The starting design is a 125-residue nanobody (VHH) that sits against the strands and neighbouring loops of its target, a bacterial VOC domain-containing protein. All structures and binding effects described here are computed predictions, and none has been measured.

Target sequence: MKQPIIGQFCWNELATNDVRKAKDFYAKVLGWEFKEIQSDDMTYTLIRSSDMECGGIWQIPTEQKEHIPPHWMAYILVHDVHETLEKAKKHGAAEVKGVTAAGDMGQFAIIMDPTGAHIAFWEPNNKAAK

Starting design: DVQLVESGGGLVQPGGSLRLSCAASGFTSSINIMGWFRQAPGKEREFIGAISLRGGTTYYAVSEKGRFTISRDNSKNTLYLQMNSLRPEDTAVYYCAAGGWLVPSFFSELHYAYWGQGTLVTVSS

Backbone model:
């Protein structure tokens, strides 16, 4: 798969109440394969299709089950997530989740656009280590 | 130019241990992750684990946790893979890879722009 560039969709993520059931469903329907990855206390499921990674699956914490319905989230690659978030709010978006670090990988924010749809902005962390 | 050269592969008996090395050169400041992958004959390439160069955080495929350890020697710019309790199914060509963060997933192959030539590990009695 060709690498995404600024302004393009770069990742897709399923938030679900039942990762095992989701894996079984998408394996049967689409032939998806999966690999579980662990870092510290986080487990994440990688989706693979036709030798390409195409997204991930995340378990909604039980305590948030009543507040977060299962859903797919798309991520768009941006240069600066703080600037993109503020520009989105100026043009009518609601902030759903402010700029949040994802470990060493980068940071993201989630908005609801003026039409009511959710989308995430992603800024990779490629600053030089000191 | 970025170059990655794996070494340390060879024949080992089941239950044995082996340490692979990846000598890296030509890194730019945009290189922030290094990883290990393997490919057995007739199989797809498989993620083993990775290390963030900035914070030193390590990531492992769940199937390999506890047997394999990734570490890095910053002074020599060398990545290591320590493999213990080896099994015949660990027989594969092992690849070192490097790149920069791109997608919100620490294990994605999309991060890795640079790949070594591979080193063969054969586990058999």
């Amino acid at each position: 798969m060709k690498q995404p560039i600024i302004g393009q969709f770069c990742w897709n993520e399923l938030a679900t109440n039942d990762v095992r059931k989701a894996k079984d469903f998408y394996a049967k329907v689409l032939g998806w394969e999966f690999k579980e990855i662990q870092s510290d206390d986080m487990t994440y499921t990688l989706i693979r299709s036709s030798d390409m990674e195409c997204g991930g699956i995340w378990q909604i914490p039980t305590e948030q089950k009543e507040h977060i319905p299962p859903h797919w989230m798309a991520y768009i690659l941006v240069h600066d997530v703080h600037e993109t978030l503020e520009k989105a709010k100026k043009h009518g978006a609601a902030e759903v989740k402010g700029v949040t670090a994802a470990g060493d990988m980068g940071q993201f924010a989630i908005i609801m656009d003026p039409t009511g749809a959710h989308i995430a902005f992603w800024e990779p962390n490629n600053k030089a280590a000191k | 130019d970025v170059q990655l050269v794996e070494s340390g592969g060879g024949l080992v008996q089941p239950g044995g241990s082996l340490r692979l090395s990846c000598a890296a050169s030509g890194f730019t400041s945009s290189i922030n992750i290094m990883g290990w992958f393997r490919q057995a004959p007739g199989k797809e390439r498989e993620f083993i684990g990775a290390i963030s160069l900035r914070g030193g955080t390590t990531y492992y495929a769940v199937s390999e946790k506890g047997r394999f350890t990734i570490s890095r020697d910053n002074s020599k710019n060398t990545l290591y893979l320590q493999m213990n309790s080896l099994r015949p199914e660990d027989t594969a060509v092992y690849y070192c890879a490097a790149g920069g963060w791109l997608v919100p997933s620490f294990f994605s192959e999309l991060h890795y722009a640079y790949w070594g030539q591979g080193t063969l590990v054969t586990v058999s009695s």

Residues are numbered sequentially along each chain, not by an antibody scheme. The binder's CDR3, from Trp101 to Leu110, supplies much of the interface, lying across a largely hydrophobic surface that includes target Trp11, Ile37, Tyr44, Tyr75, Met105 and Trp122. CDR2 forms hydrogen bonds with target Asp104 and Asn125, while framework residues Tyr60 and Val62 pair backbone to backbone with target Gln38 and Glu36. Each variant is built on and compared with the reference, the best design so far, which at first is the starting design.

Mutating binder Phe106 to Pro, in CDR3, gives a variant that ranks better. The phenylalanine rests on target Ser39 and Met105, and proline keeps only the Met105 contact. Nearby, the hydrogen bond from binder Thr57 to target Asp104 gives way to one from the backbone of binder Gly55. Since direct packing shrinks, the benefit may come from proline restricting the loop to a suitable shape. This variant becomes the reference.

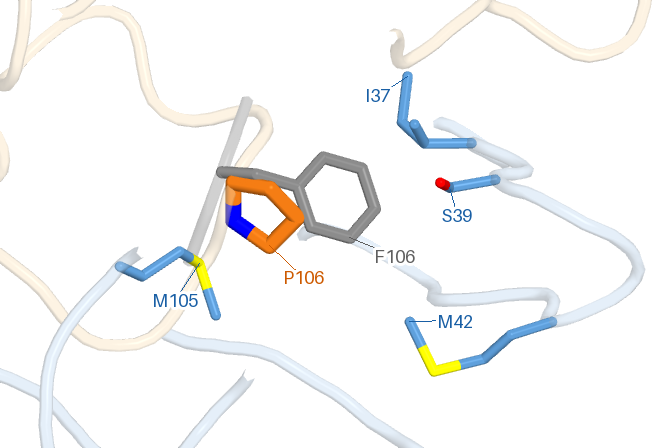
Binder Phe106 to Pro, with the old side chain in gray, the new one in orange, and target Ile37, Ser39, Met42 and Met105 in blue. Dashes in these pictures mark polar contacts in a single prediction; the text follows the consensus of the predictions, so the two can differ.

For Ser105 to Leu, one position earlier in CDR3, the predicted effect is strongly negative. The small serine fits against target Trp11 and Tyr44, whereas the leucine variant cannot be placed reliably on the target. There are thus no new contacts to interpret, but a bulky, branched side chain probably lacks room beside these aromatic rings. Serine stays.

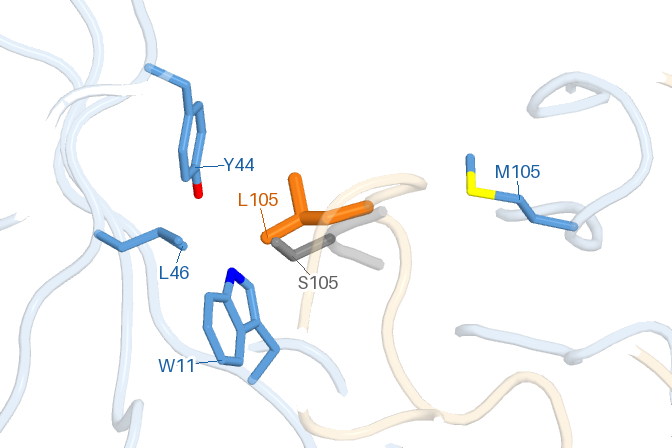
Binder Ser105 to Leu beside target Trp11, Tyr44, Leu46 and Met105.

With CDR3 Phe107 mutated to Gly, the nanobody is expected to be a stronger binder. The phenyl ring lies against target Ile37, Tyr44 and Leu46, a region that glycine only grazes. Other loop residues gain packing, however: binder Pro106 on target Ile37, binder Leu102 on target Leu77, and binder Trp101 on target Asp104. Removing the ring may let the loop as a whole settle more favorably, even though binder Ser108 leaves target Trp11 and the bond from binder Gly55 is lost. Gly107 is carried forward with Pro106.

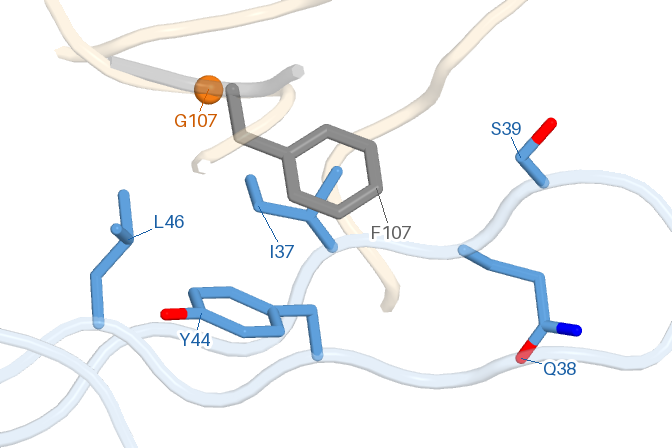
Binder Phe107 to Gly with target Ile37, Tyr44 and Leu46.

The variant carrying Trp101 to Pro in CDR3 ranks worse. Tryptophan covers target Asp104 and Met105 and donates a hydrogen bond to the Asp104 backbone. Proline touches target Met105, Asn125 and Asn126 and preserves a backbone bond to Asn126, but it has no donor to replace the indole NH. Losing both interactions with Asp104 plausibly contributes to the decline, and the reference is unchanged.

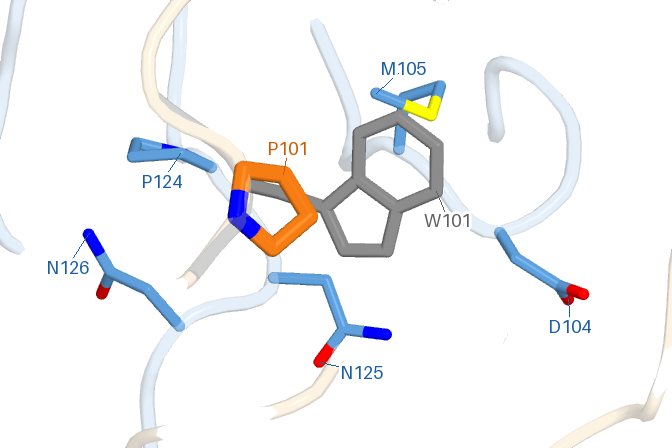
Binder Trp101 to Pro near target Asp104, Met105, Asn125 and Asn126.

Changing CDR3 Pro104 to Asn is expected to make a much weaker binder. The proline ring nestles among target Trp11, Tyr75 and Trp122, and with asparagine no dependable binding arrangement emerges. Aromatic faces pair well with proline's ring, while a polar amide would probably gain little there in return for shedding its water. The mutation is dropped.

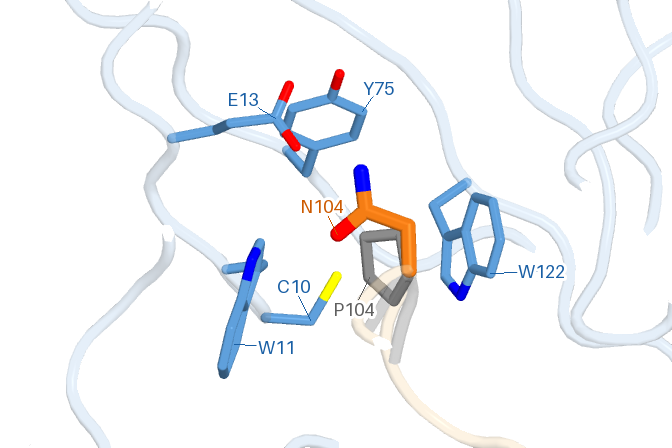
Binder Pro104 to Asn among target Trp11, Tyr75 and Trp122.

Binder Pro104 to Ile has a large negative predicted effect. Isoleucine meets the same aromatic residues and also reaches target Ala102, while framework Val62 loses its packing on target Ile37. The local contacts do not explain so large a fall. Hydrophobicity alone appears insufficient, and the site may depend on the compact shape or backbone constraint of proline, which is retained.

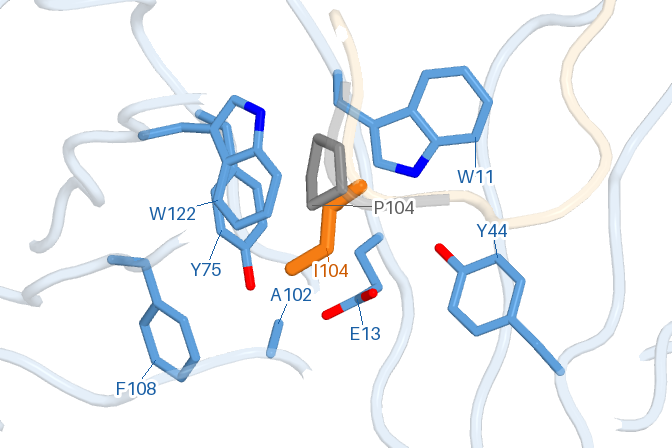
Binder Pro104 to Ile with target Trp11, Tyr75, Ala102 and Trp122.

When binder Trp101 is mutated to Arg, the variant ranks far worse. Arginine reproduces the tryptophan's hydrogen bonds and its packing on target Asp104 and Met105, and it adds a salt bridge to Asp104, so the contacts alone give no reason for the result. One possibility is that a flexible, charged chain costs more to order and partly bury than a rigid indole. The reference keeps tryptophan.

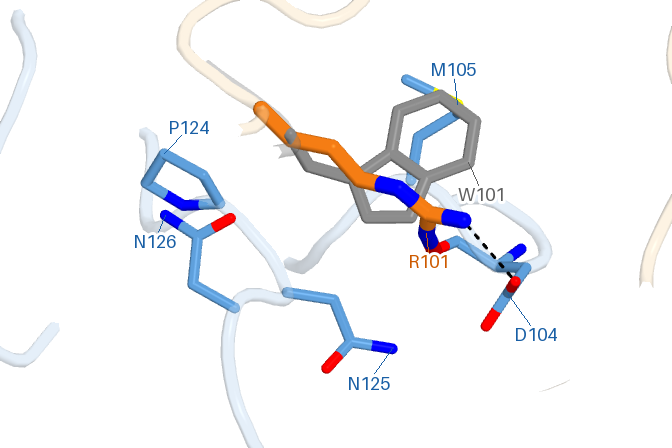
Binder Trp101 to Arg next to target Asp104, Met105 and Asn126.

Leu102 to Val, in CDR3, leaves the ranking essentially unchanged. Leucine spans target Gln3, Pro4 and Leu77, of which the shorter valine reaches only Pro4, but the backbone hydrogen bond to target Trp122 survives. That main-chain bond may matter more here than the reach of the side chain. With no clear gain, leucine remains.

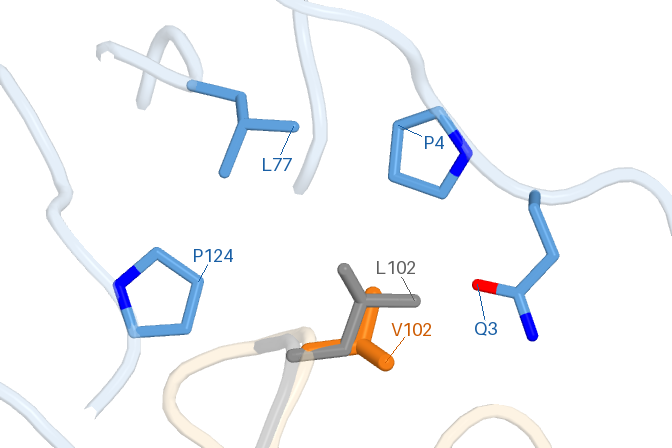
Binder Leu102 to Val alongside target Gln3, Pro4 and Leu77.

A much weaker binder is expected from mutating CDR3 Val103 to Phe. Valine fits against target Cys10 and Trp11, whereas phenylalanine contacts only Trp11. The disturbance spreads along the loop: binder Leu102 comes away from target Pro4 and Leu77, and binder Ser108 loses its hydrogen bond to target Glu53. This pattern suggests a ring too large for the space, and the variant is set aside.

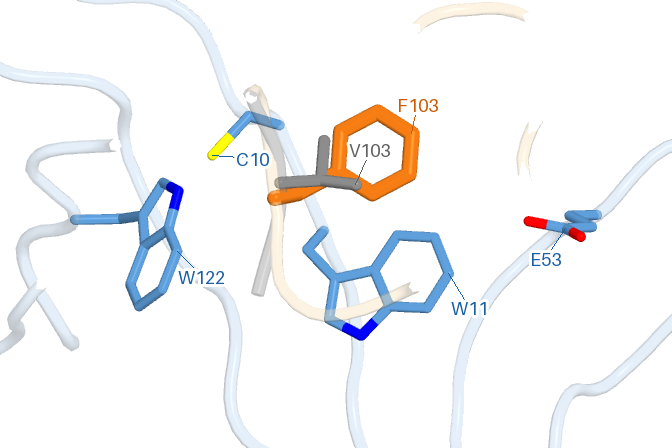
Binder Val103 to Phe with target Cys10, Trp11, Glu53 and Trp122.

The predicted effect of binder Ser105 to Gly is positive. Where serine presses on target Trp11 and Tyr44, glycine makes only glancing contact with them and with target Leu46 and Met105. Binder Ser108 regains its packing on target Trp11, although framework Val62 loses contact with target Ile37. Taken with the leucine result, this suggests a tight spot where the loop benefits from minimal bulk or from glycine's wider range of backbone angles. The reference now carries Gly105, Pro106 and Gly107.

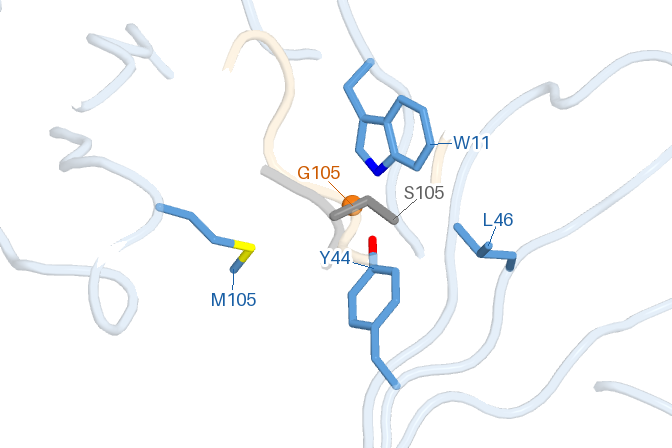
Binder Ser105 to Gly beside target Trp11, Tyr44, Leu46 and Met105.

With Trp101 mutated to Met, the nanobody is expected to be a weaker binder. Methionine still lies on target Asp104 and Met105 but cannot donate the hydrogen bond to the Asp104 backbone, and binder Pro106 loses its contact with target Met105. Because arginine keeps that bond and still fares poorly, the position seems to favor a donor combined with a broad, uncharged ring. Tryptophan stays in place.

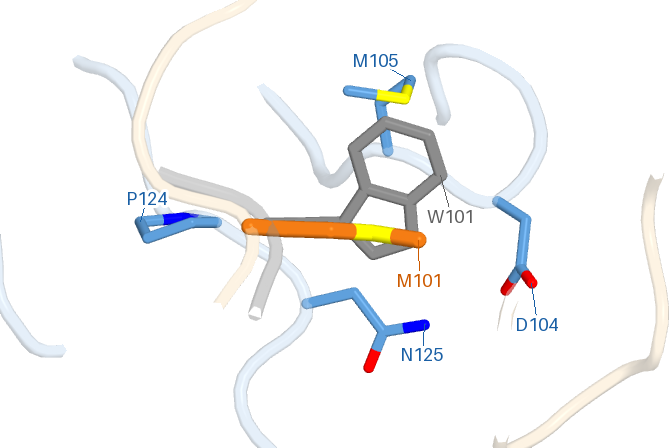
Binder Trp101 to Met near target Asp104, Met105, Pro124 and Asn125.

Binder Pro106 to Tyr ranks worse. In the current reference, proline contacts target Ile37, Tyr44 and Met105. Tyrosine contacts the same residues, and the backbone of binder Pro104 even gains a hydrogen bond to target Tyr44. As no lost contact accounts for the decline, proline's influence on loop shape is a plausible cause, and the mutation is not kept.

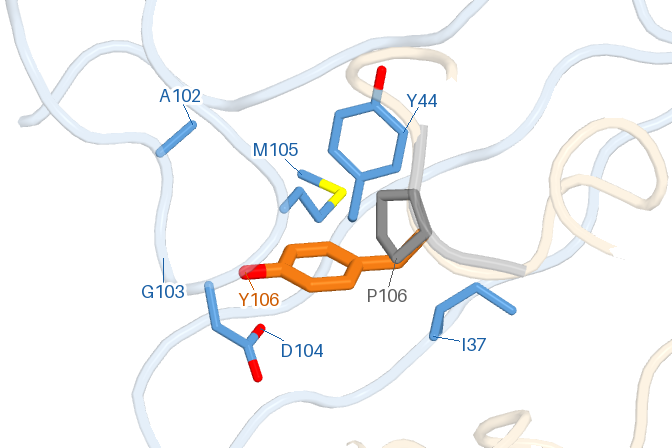
Binder Pro106 to Tyr with target Ile37, Tyr44 and Met105.

Mutating binder Pro106 to Phe, which restores the starting residue, has a negative predicted effect. Phenylalanine keeps all of proline's partners and adds target Ser39 and Met42, yet the wider coverage brings no advantage. Proline is therefore preferred both between the original neighbours and between two glycines, which supports a conformational role. It remains in the reference.

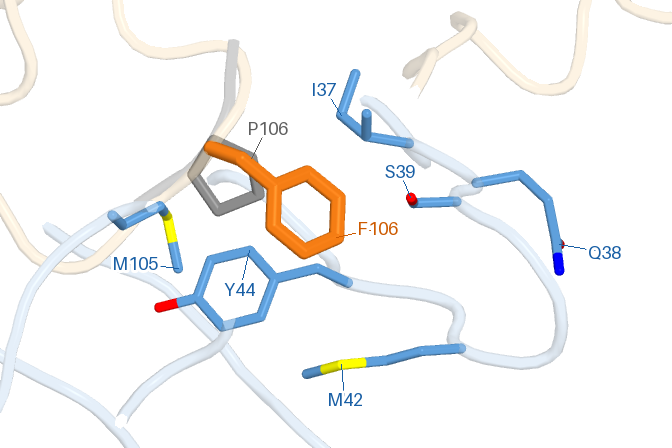
Binder Pro106 to Phe among target Ile37, Ser39, Met42, Tyr44 and Met105.

In CDR1, Ser29 to Gly ranks about level with the reference. Serine only brushes target Ala128, and glycine is in similarly faint contact with target Asn126, Lys127 and Ala128. These residues form a loop near the target's C terminus, where the binder's hydroxyl appears to contribute little. The mutation is not adopted.

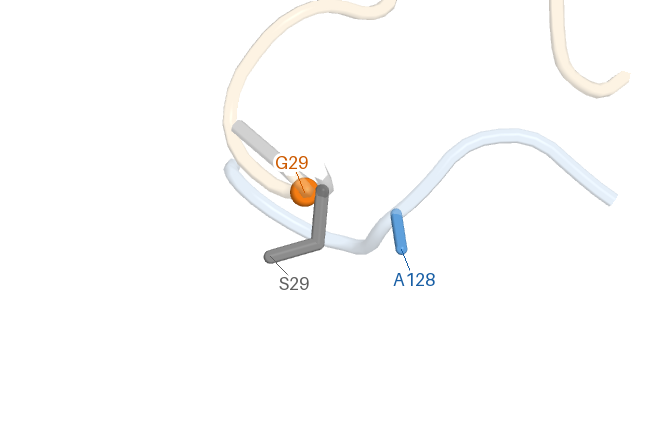
Binder Ser29 to Gly next to target Ala128.

For Thr57 to Ser, in CDR2, the predicted effect is neutral. Threonine lies at the fringe of target Ser39 and Asp104, and serine stays marginally in touch with Asp104 alone. The mutation preserves the hydroxyl and removes a methyl group that seems to do little at this interface. Threonine is retained.

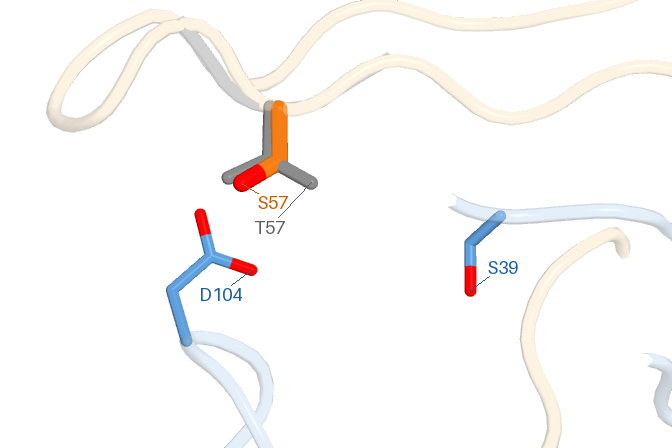
Binder Thr57 to Ser near target Ser39 and Asp104.

The variant with binder Pro104 mutated to Met ranks far worse. Methionine contacts target Trp11, Tyr75 and Trp122 just as proline does. Elsewhere, binder Asn32 shifts its hydrogen bond from target Asn125 to Asn126, and the backbone of binder Trp101 also bonds to Asn126, none of which explains the penalty. Polar, branched and flexible replacements all fare badly, pointing to a need for proline's own geometry, and the reference stands.

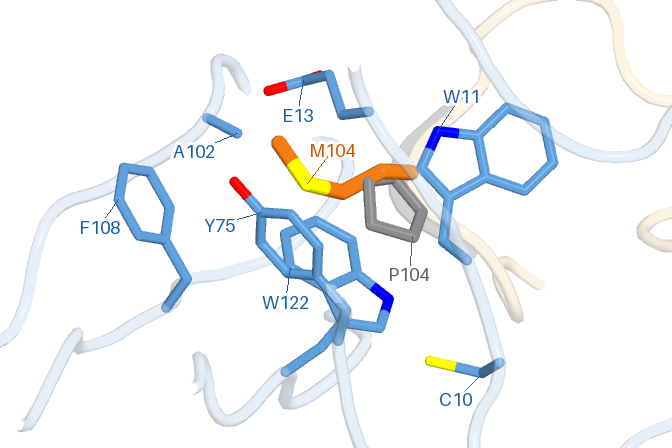
Binder Pro104 to Met among target Trp11, Tyr75 and Trp122.

Mutating binder Val103 to Ala makes no appreciable difference to predicted binding. Alanine still reaches target Cys10 and Trp11. Around it, binder Trp101 exchanges its interactions with target Asp104 for a backbone bond to target Trp122, binder Thr57 bonds to target Asp104, and binder Leu102 leaves target Leu77. These shifts may roughly cancel. The position seems to tolerate a smaller side chain much better than a larger one, and valine is kept.

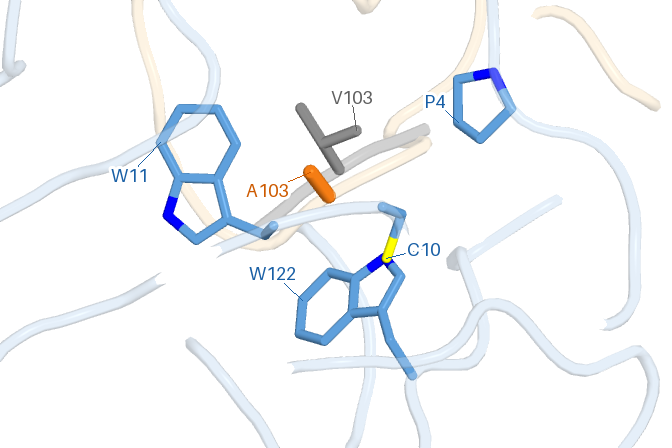
Binder Val103 to Ala with target Pro4, Cys10, Trp11 and Trp122.

The best design overall combines three adjacent CDR3 mutations: Ser105 to Gly, Phe106 to Pro and Phe107 to Gly. It ranks far better than the starting design, and its interface is predicted with confidence.

Final design: DVQLVESGGGLVQPGGSLRLSCAASGFTSSINIMGWFRQAPGKEREFIGAISLRGGTTYYAVSEKGRFTISRDNSKNTLYLQMNSLRPEDTAVYYCAAGGWLVPGPGSELHYAYWGQGTLVTVSS

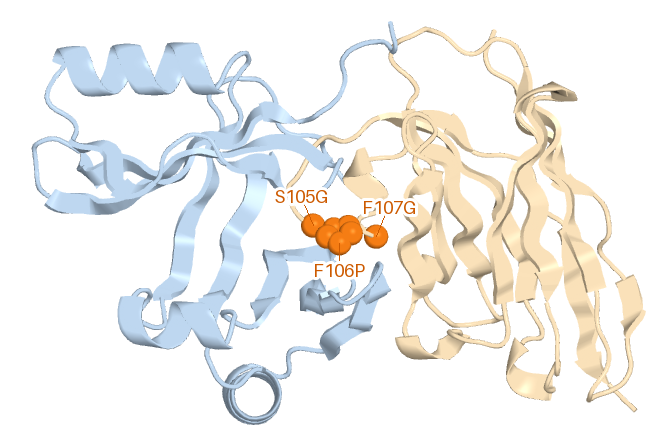
The final complex, with the target in pale blue, the binder in pale orange, and the positions that differ from the start (Gly105, Pro106 and Gly107) as orange spheres.

Against this target, the predictions favor a CDR3 with two anchors. One is proline at binder position 104, seated among target Trp11, Tyr75 and Trp122. The other is tryptophan at binder position 101, covering target Asp104 and Met105 and bonding to the Asp104 backbone. Between them, binder position 103 suits a small aliphatic residue, valine or alanine, and position 102 accepts leucine or valine while its backbone bonds to target Trp122. Beyond the anchors, the preference is for a compact stretch, with glycines at binder positions 105 and 107 flanking a proline at 106.

The modelled interface also includes hydrogen bonds from binder Ser108 and Glu109 to target Glu53, backbone pairing of the framework with target Glu36 and Gln38, and a salt bridge from binder Glu46 to target Lys35, although no variant tests these directly. Trimming the peripheral binder positions 29 and 57 changes little. The predictions argue against replacing either anchor and against bulky side chains at binder positions 103, 105, 106 and 107. An added contact or salt bridge does not by itself improve the ranking, and a loop shaped to fit this surface appears to count for more.